# Editing an antibody against an archaeal HicA toxin

A methionine sits on a helix at this site, offering a greasy side chain amid lysines and arginines. The target is an archaeal HicA family toxin from a type II toxin-antitoxin system, and the binder is an antibody Fv. All structures and binding effects here are computed predictions, not measurements.

Target sequence: MGRTTFTGREVAKVLMKFGYEPKSRSGSHLTLEYVNPDTGDVRRPTVPLHGEIPRGTLGSIAEQCGAEDFHSFCEWIDDHC

Starting binder: VH: QVQLVQSGAEVKKPGSSVKVSCKASGGADTFAPNSWVRQAPGQGLEWMGWIVLLFDFTNYAQKFQGRVIITADESSNTAYMELNSLKSEDTAVYYCAKTLLKDDDSDLPDFDNDLDIWGQGTMVTVSS VL: DIVLTQTPLSLPVSLGDQASISCRSSQSLLNSYGNNNLHWYLQKPGQSPKLLIYKASNRDSGVPDRFSGSGSGTDFTLKISRVEAEDLGVYFCSQKGQQMKYTFGAGTKLELK

Here is the predicted structure of the unmutated complex.
Amino acid sequence: MGRTTFTGREVAKVLMKFGYEPKSRSGSHLTLEYVNPDTGDVRRPTVPLHGEIPRGTLGSIAEQCGAEDFHSFCEWIDDHC
Amino acid sequence: QVQLVQSGAEVKKPGSSVKVSCKASGGADTFAPNSWVRQAPGQGLEWMGWIVLLFDFTNYAQKFQGRVIITADESSNTAYMELNSLKSEDTAVYYCAKTLLKDDDSDLPDFDNDLDIWGQGTMVTVSS
Amino acid sequence: DIVLTQTPLSLPVSLGDQASISCRSSQSLLNSYGNNNLHWYLQKPGQSPKLLIYKASNRDSGVPDRFSGSGSGTDFTLKISRVEAEDLGVYFCSQKGQQMKYTFGAGTKLELK
Repeated sequence: MGRTTFTGREVAKVLMKFGYEPKSRSGSHLTLEYVNPDTGDVRRPTVPLHGEIPRGTLGSIAEQCGAEDFHSFCEWIDDHC
Repeated sequence: QVQLVQSGAEVKKPGSSVKVSCKASGGADTFAPNSWVRQAPGQGLEWMGWIVLLFDFTNYAQKFQGRVIITADESSNTAYMELNSLKSEDTAVYYCAKTLLKDDDSDLPDFDNDLDIWGQGTMVTVSS
Repeated sequence: DIVLTQTPLSLPVSLGDQASISCRSSQSLLNSYGNNNLHWYLQKPGQSPKLLIYKASNRDSGVPDRFSGSGSGTDFTLKISRVEAEDLGVYFCSQKGQQMKYTFGAGTKLELK
């Protein structure tokens, strides 16, 4: 079983590598957005930028990204951070 | 108020490199992109690339891929643009420009993708 | 890449005239939220470009009411209801969509007859 803890900066940087763009900031939270150019489908994860992301929050980010499986999402982040 | 201040004018020989700096002041966010845009004499605007300082994440225009290197020093809120293998066609004013968040965005949930604030420009002259 | 075509390239006017500048995009700039990712800049002689209109029709802070932007999809227009001397210069349209790349129109020079 691979890594399951990441910083907000690590997660945000991987999202940007895959086409997410910064959209807004509220305090220490950054909202990014991906819009599928073919379907118009929208993903808008909100990522806390300070420190390591709590497990529950990372799960919410994975869902906001449309991930089917939490551990597959973490493996993807780990492969690209 | 956010301001972008660029390094001074440069005269370069063909085949050399130039590195232009752009320092943001006034509490500029480091998560918003800093772009580099050039303008040859009498010509239009040409986007070269951007960097997000917070993540040291770059995107380059295809024309400049392999010749331009954009870097940053997050602690000083400064971006740098280095252009290699200079030719006379690279004679231009080089601008940095930055996207800022707007308070009056009523068109949720989309952001503006504009260039809100521009530096003063840096003239780079390439001559033998 | 998305190509932006501006017309006219030169627009001679007298002060007080109404002026109209066109920008046509090779692809639709309308996003899934109904916003057009088309922006207008004015570059006065010897100065850096400055934002004028964002998302097709929104005036940036401090831009006079005589400037208005309109259009959607591929066809956009910037209008100046009464040209003043301070409005002279080169107008550029630009876009940055989900391809994360900016493009600019070639510019329209607004100048005195």

HC and LC mark the binder's heavy and light chains, each numbered sequentially. Residues without either prefix are the target's. Each design is built on and compared with the template, meaning the best design so far.

## LC Asn31Arg

Hypothetically, would LC Asn31Arg make binding worse or better? Neither, the prediction says.

In CDR-L1, the asparagine has no consistent contact with the target. Arginine reaches just far enough to graze Glu33 and Val35, but forms no salt bridge with the glutamate. The template stays.

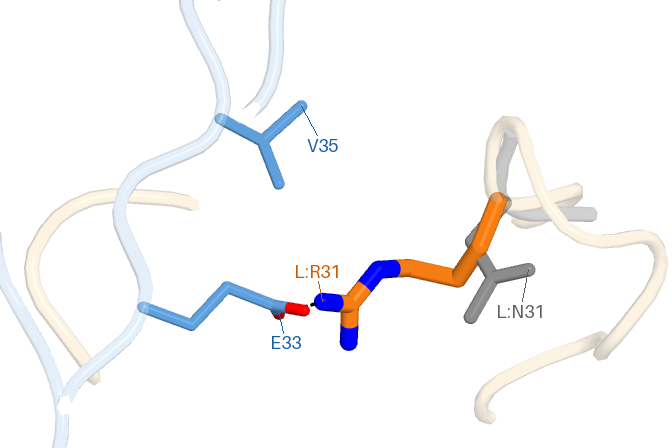
LC Asn31Arg near Glu33 and Val35, with the old side chain gray, the new one orange and target residues blue. Each close-up shows one of several predicted models, with close polar atoms joined by dashes; the text follows the consensus of the predictions, so the two can differ.

## LC Ser32Met

Suppose someone swaps in LC Ser32Met. Is that an upgrade? No, it is predicted to be a wash.

This CDR-L1 serine only brushes Val35 and Val42, whereas methionine rests against both. A nonpolar chain suits valines, yet the closer fit brings no advantage, and the edit is dropped.

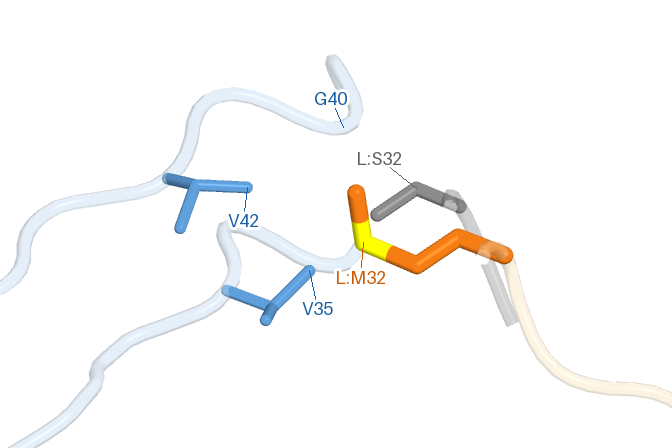
LC Ser32Met beside Val35, Gly40 and Val42.

## HC Asp29His

Is HC Asp29His likely to make the binder stickier? No, predicted binding is about the same.

The CDR-H1 aspartate skims Arg25, and histidine gives up that touch, while LC Gln98 picks up Pro37. The acid apparently contributes little. The template is unchanged.

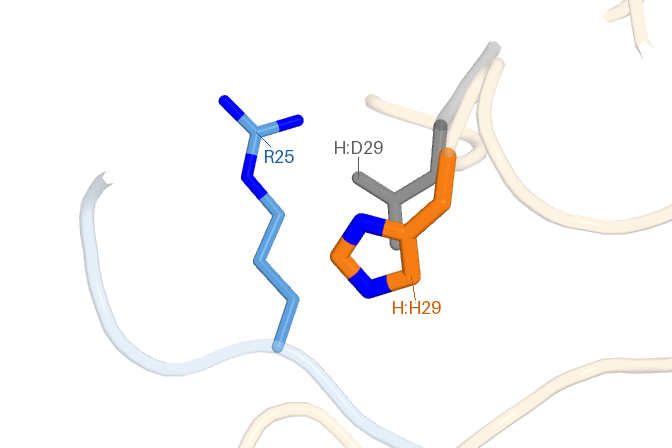
HC Asp29His near Arg25.

## HC Leu101Trp

Does HC Leu101Trp improve binding? No, computed binding holds about level.

In CDR-H3, leucine lightly meets Lys23, Ser24 and Arg25. Tryptophan lays its broad ring against the first two, but the salt bridge from LC Lys96 to Glu21 disappears. Gain and loss may cancel, and the edit is not kept.

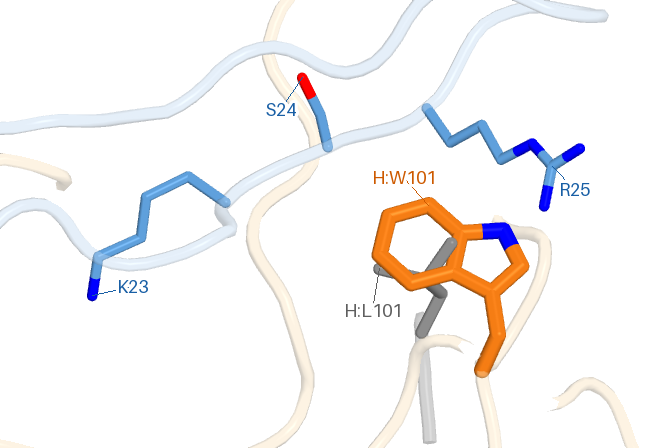
HC Leu101Trp alongside Lys23, Ser24 and Arg25.

## HC Phe55Tyr and HC Phe57Arg

Assume HC Phe55Tyr and HC Phe57Arg go in together. Is binding predicted to drop? Yes, it is.

Both sit in CDR-H2. HC Phe55 nestles among Arg9, Ala12, Lys13, Met16, Leu30 and Leu49, with a backbone hydrogen bond to Lys13, while HC Phe57 leans on Met16 and Lys17. The variant cannot be placed reliably. A hydroxyl may fit poorly in these largely nonpolar surroundings, or arginine may be repelled by the lysines. The blame cannot be divided, and both edits are discarded.

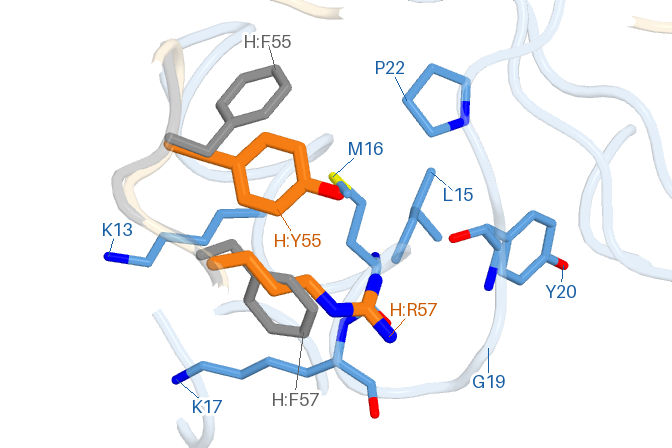
HC Phe55Tyr and HC Phe57Arg laid onto the template's pose, near Lys13, Met16 and Lys17.

## HC Phe111Tyr and LC Lys96Ser

Do HC Phe111Tyr and LC Lys96Ser reduce affinity? No, they leave predicted affinity about as it is.

In CDR-H3, tyrosine keeps phenylalanine's contacts with Pro22 and Lys23, adds Ser24, and makes a backbone-to-backbone hydrogen bond with Lys23. HC Phe31 also reaches Leu49. In CDR-L3, serine forfeits the salt bridge to Glu21. These changes may offset each other, or each may matter little. Neither edit is retained.

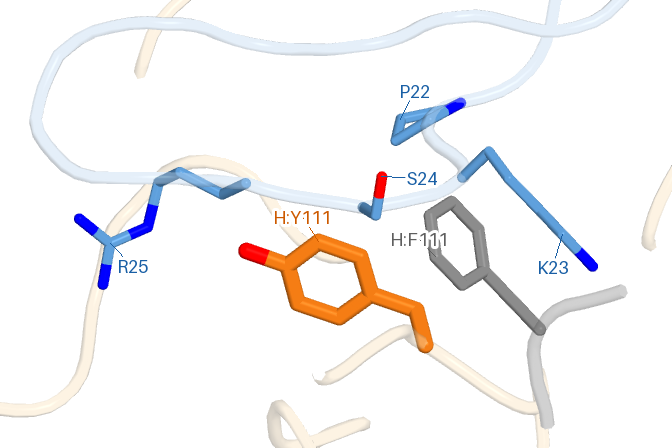
HC Phe111Tyr near Pro22, Lys23, Ser24 and Arg25, with the old binder laid onto the new pose.

## HC Asp29Glu

Would HC Asp29Glu make for a worse binder or a better one? Neither, as modelled.

A longer acid could in principle pair with Arg25, but glutamate merely skims it, just as aspartate does. The template stands.

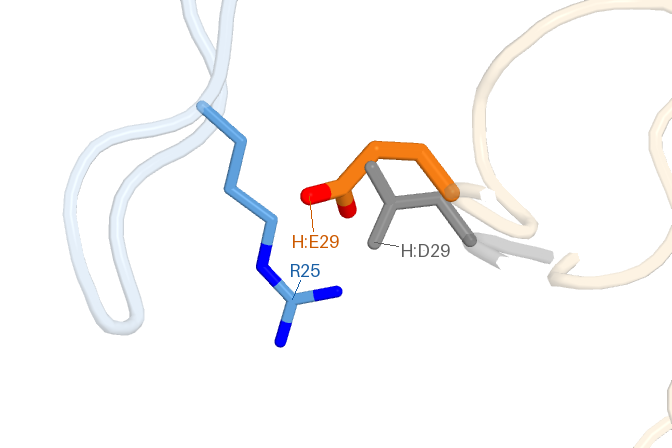
HC Asp29Glu near Arg25.

## HC Pro109Gln

Suppose HC Pro109Gln is swapped in. Is it an upgrade? No, the computed result is roughly a tie.

This CDR-H3 proline makes a backbone hydrogen bond to Arg44. Glutamine bonds to Arg25 instead, both backbone to backbone and through a side chain. HC Phe111 gains a backbone bond with Lys23, which LC Tyr33 now also contacts, but the Glu21 salt bridge is lost. The polar contacts seem rearranged without net benefit, and proline stays.

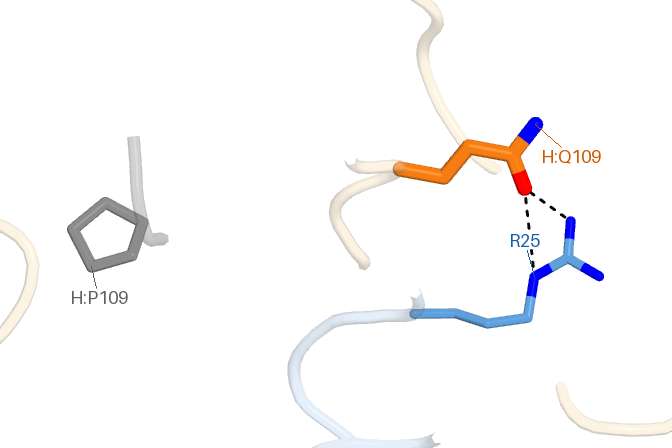
HC Pro109Gln beside Arg25, with the old binder laid onto the new pose.

## HC Phe55Gln and HC Phe111Trp

Are HC Phe55Gln and HC Phe111Trp likely to make the binder stickier? No, it is predicted to be less sticky.

No dependable binding arrangement emerges. Glutamine puts a polar amide where a ring lay against Ala12, Met16 and Leu30, while tryptophan adds bulk by Pro22 and Lys23. This design alone cannot show which does the harm. The pair is rejected.

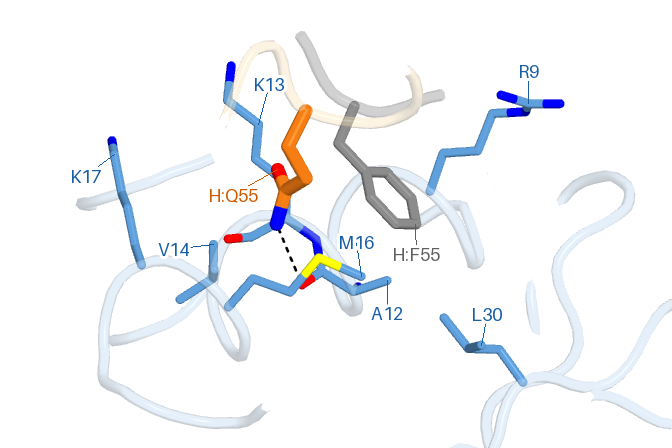
HC Phe55Gln among Arg9, Ala12, Lys13, Met16 and Leu30.

## HC Phe111Trp

Does HC Phe111Trp alone improve binding? No, predicted binding stays about the same.

Tryptophan covers Pro22 and Lys23 much as phenylalanine does, and is not adopted. Since the larger ring is tolerated, HC Phe55Gln is the likely culprit in the previous design.

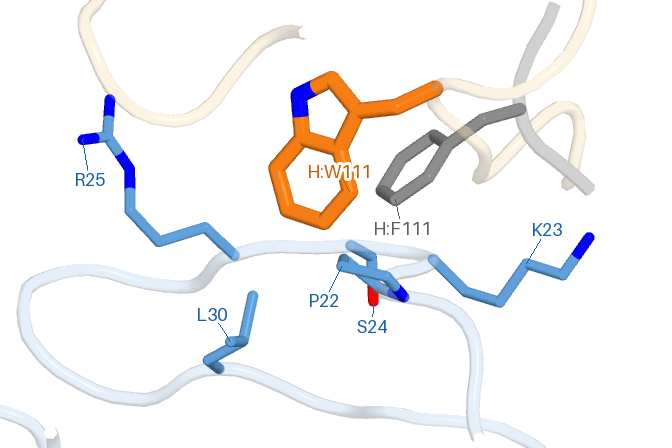
HC Phe111Trp by Pro22 and Lys23, with the old binder laid onto the new pose.

## HC Asn113Leu

Assume HC Asn113Leu is introduced. Is binding predicted to drop? No, it is predicted to rise.

The CDR-H3 asparagine hardly reaches Glu21. Leucine settles against Glu21 and Pro22, probably favored by the proline's nonpolar ring. Elsewhere, HC Lys102 gains a backbone bond with Arg25, HC Asp104 hydrogen-bonds to Ser24, and HC Phe31 meets Leu49. HC Trp50 lets go of Met16, and HC Phe55 of Leu30 and Leu49, so the benefit may involve a wider resettling. This design becomes the template.

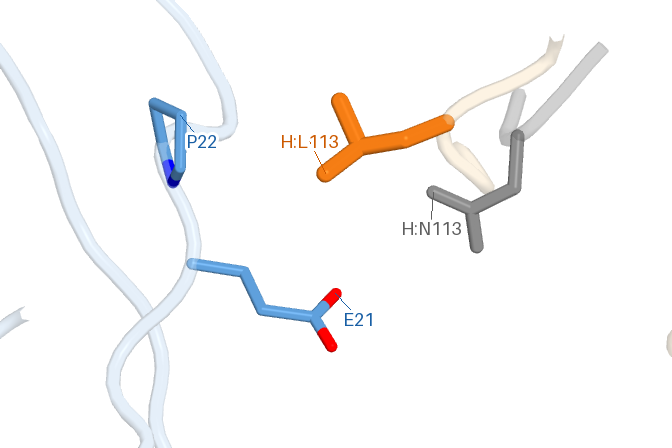
HC Asn113Leu next to Glu21 and Pro22.

## HC Phe57Leu and LC Asn31Arg

Do HC Phe57Leu and LC Asn31Arg reduce affinity? No, they raise predicted affinity.

In this template, HC Phe57 touches Lys13, Met16 and Lys17. The smaller leucine keeps the last two, while the arginine grazes Val35. LC Tyr33 trades a hydrogen bond to Glu33 for contact with Val42. The bond from HC Asp104 to Ser24 goes, as does an unfavorable closeness between HC Asp112 and the like-charged Glu21.

The arginine's earlier neutral result hints that leucine matters more, although the template was different then. Both edits carry forward.

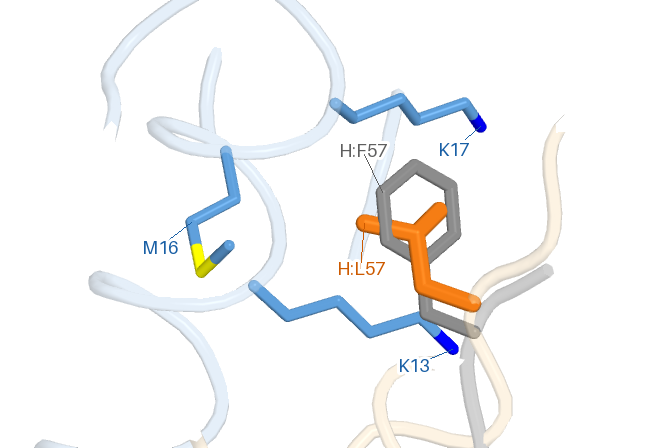
HC Phe57Leu beside Lys13, Met16 and Lys17.

## LC Gln99Leu

Hypothetically, would LC Gln99Leu make binding worse or better? Better, by prediction.

In CDR-L3, glutamine brushes Glu21. Leucine instead lies lightly along Met16, Lys17, Phe18 and Gly19, at the helix's end, and HC Pro109 gains contact with Val42. A nonpolar side chain may suit that stretch, though such faint contacts do not fully explain the gain. The edit joins the template.

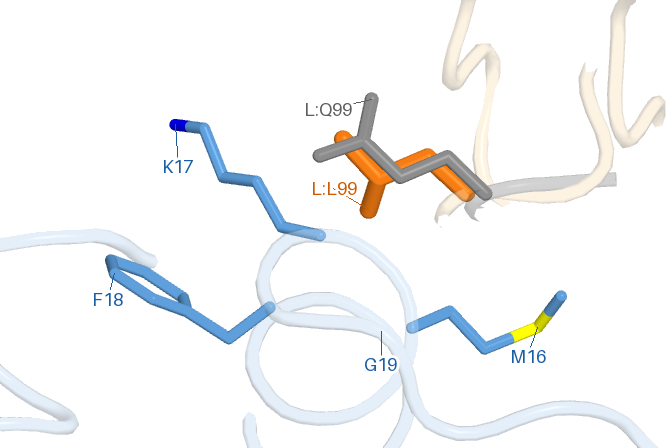
LC Gln99Leu near Met16, Lys17, Phe18 and Gly19.

## HC Pro33Tyr

Suppose someone swaps in HC Pro33Tyr. Is that an upgrade? No, it is a large predicted downgrade.

The CDR-H1 proline only just meets Pro22. Tyrosine presses against both Met16 and Pro22, while HC Pro109 loses Val42. These contacts do not account for so steep a fall. Perhaps proline holds the loop in shape, or the bigger ring crowds the interface. The template keeps its proline.

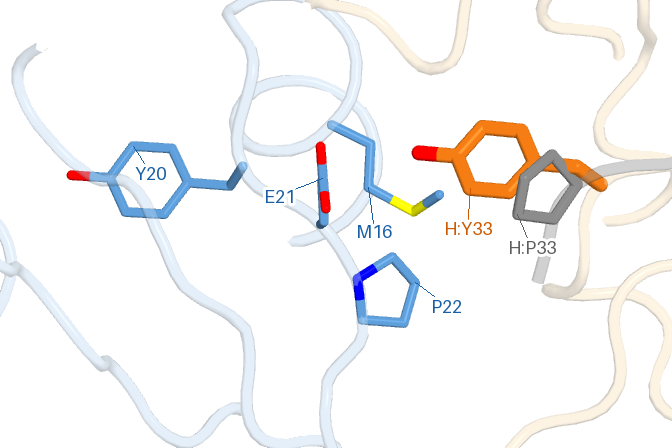
HC Pro33Tyr near Met16, Tyr20, Glu21 and Pro22.

## HC Leu57Phe

Is restoring the original ring with HC Leu57Phe likely to make the binder stickier? No, predicted binding is far weaker.

Leucine rests on Met16 and Lys17, whereas the phenylalanine variant finds no trustworthy placement. Earlier templates accommodate this ring, so the cost seems to depend on the edits made since, which may leave it less room. Leucine stays.

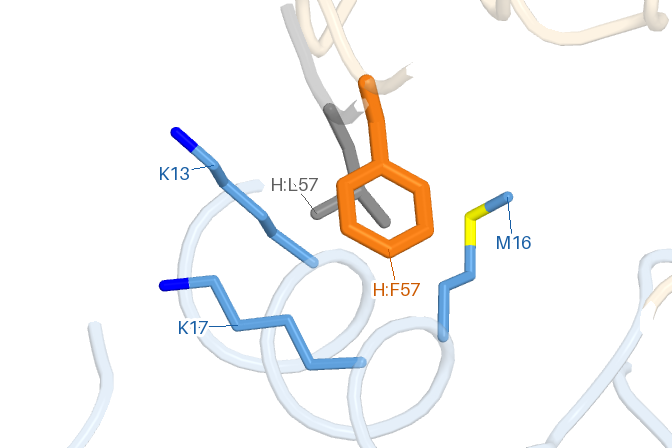
HC Leu57Phe beside Lys13, Met16 and Lys17.

## The resulting binder

The best design carries HC Phe57Leu, HC Asn113Leu, LC Asn31Arg and LC Gln99Leu. It is predicted to bind far better than the starting antibody, with a confidently modelled interface.

Final binder: VH: QVQLVQSGAEVKKPGSSVKVSCKASGGADTFAPNSWVRQAPGQGLEWMGWIVLLFDLTNYAQKFQGRVIITADESSNTAYMELNSLKSEDTAVYYCAKTLLKDDDSDLPDFDLDLDIWGQGTMVTVSS VL: DIVLTQTPLSLPVSLGDQASISCRSSQSLLRSYGNNNLHWYLQKPGQSPKLLIYKASNRDSGVPDRFSGSGSGTDFTLKISRVEAEDLGVYFCSQKGQLMKYTFGAGTKLELK

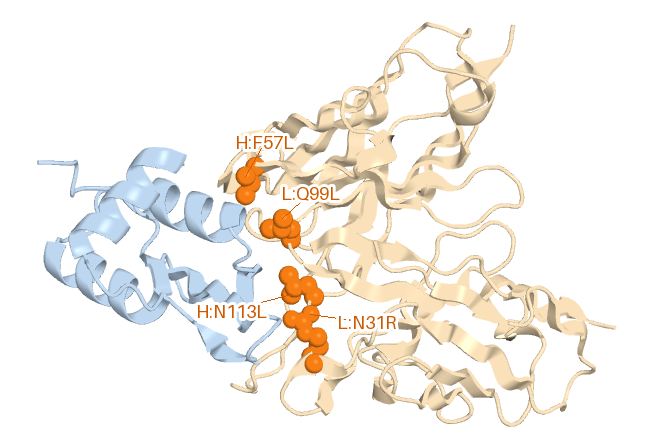
The final complex, with the target pale blue, the binder pale orange and side chains that differ from the start as orange spheres.

## What this target wants

The predictions favor nonpolar cover around Met16, supplied by HC Val52, HC Phe55 and HC Leu57. HC Phe55 also spans Arg9, Ala12, Lys13 and Leu30, and both designs that replace it fare worse, though each has a second edit. Leucine is favored at HC 113, against Pro22, and at LC 99, near the helix's end. HC Phe31 covers Pro22, Arg25 and Leu30, and HC 111 accepts any of the aromatic rings tried by Lys23.

Salt bridges join HC Glu74 to Arg9 and LC Lys96 to Glu21, although several designs lose the latter without a net predicted cost.

The predictions argue against polar replacements at HC 55, tyrosine in place of HC Pro33, and phenylalanine at HC 57 once the other edits are present. Extra contact alone, as at LC 32 or HC 101, brings no predicted gain.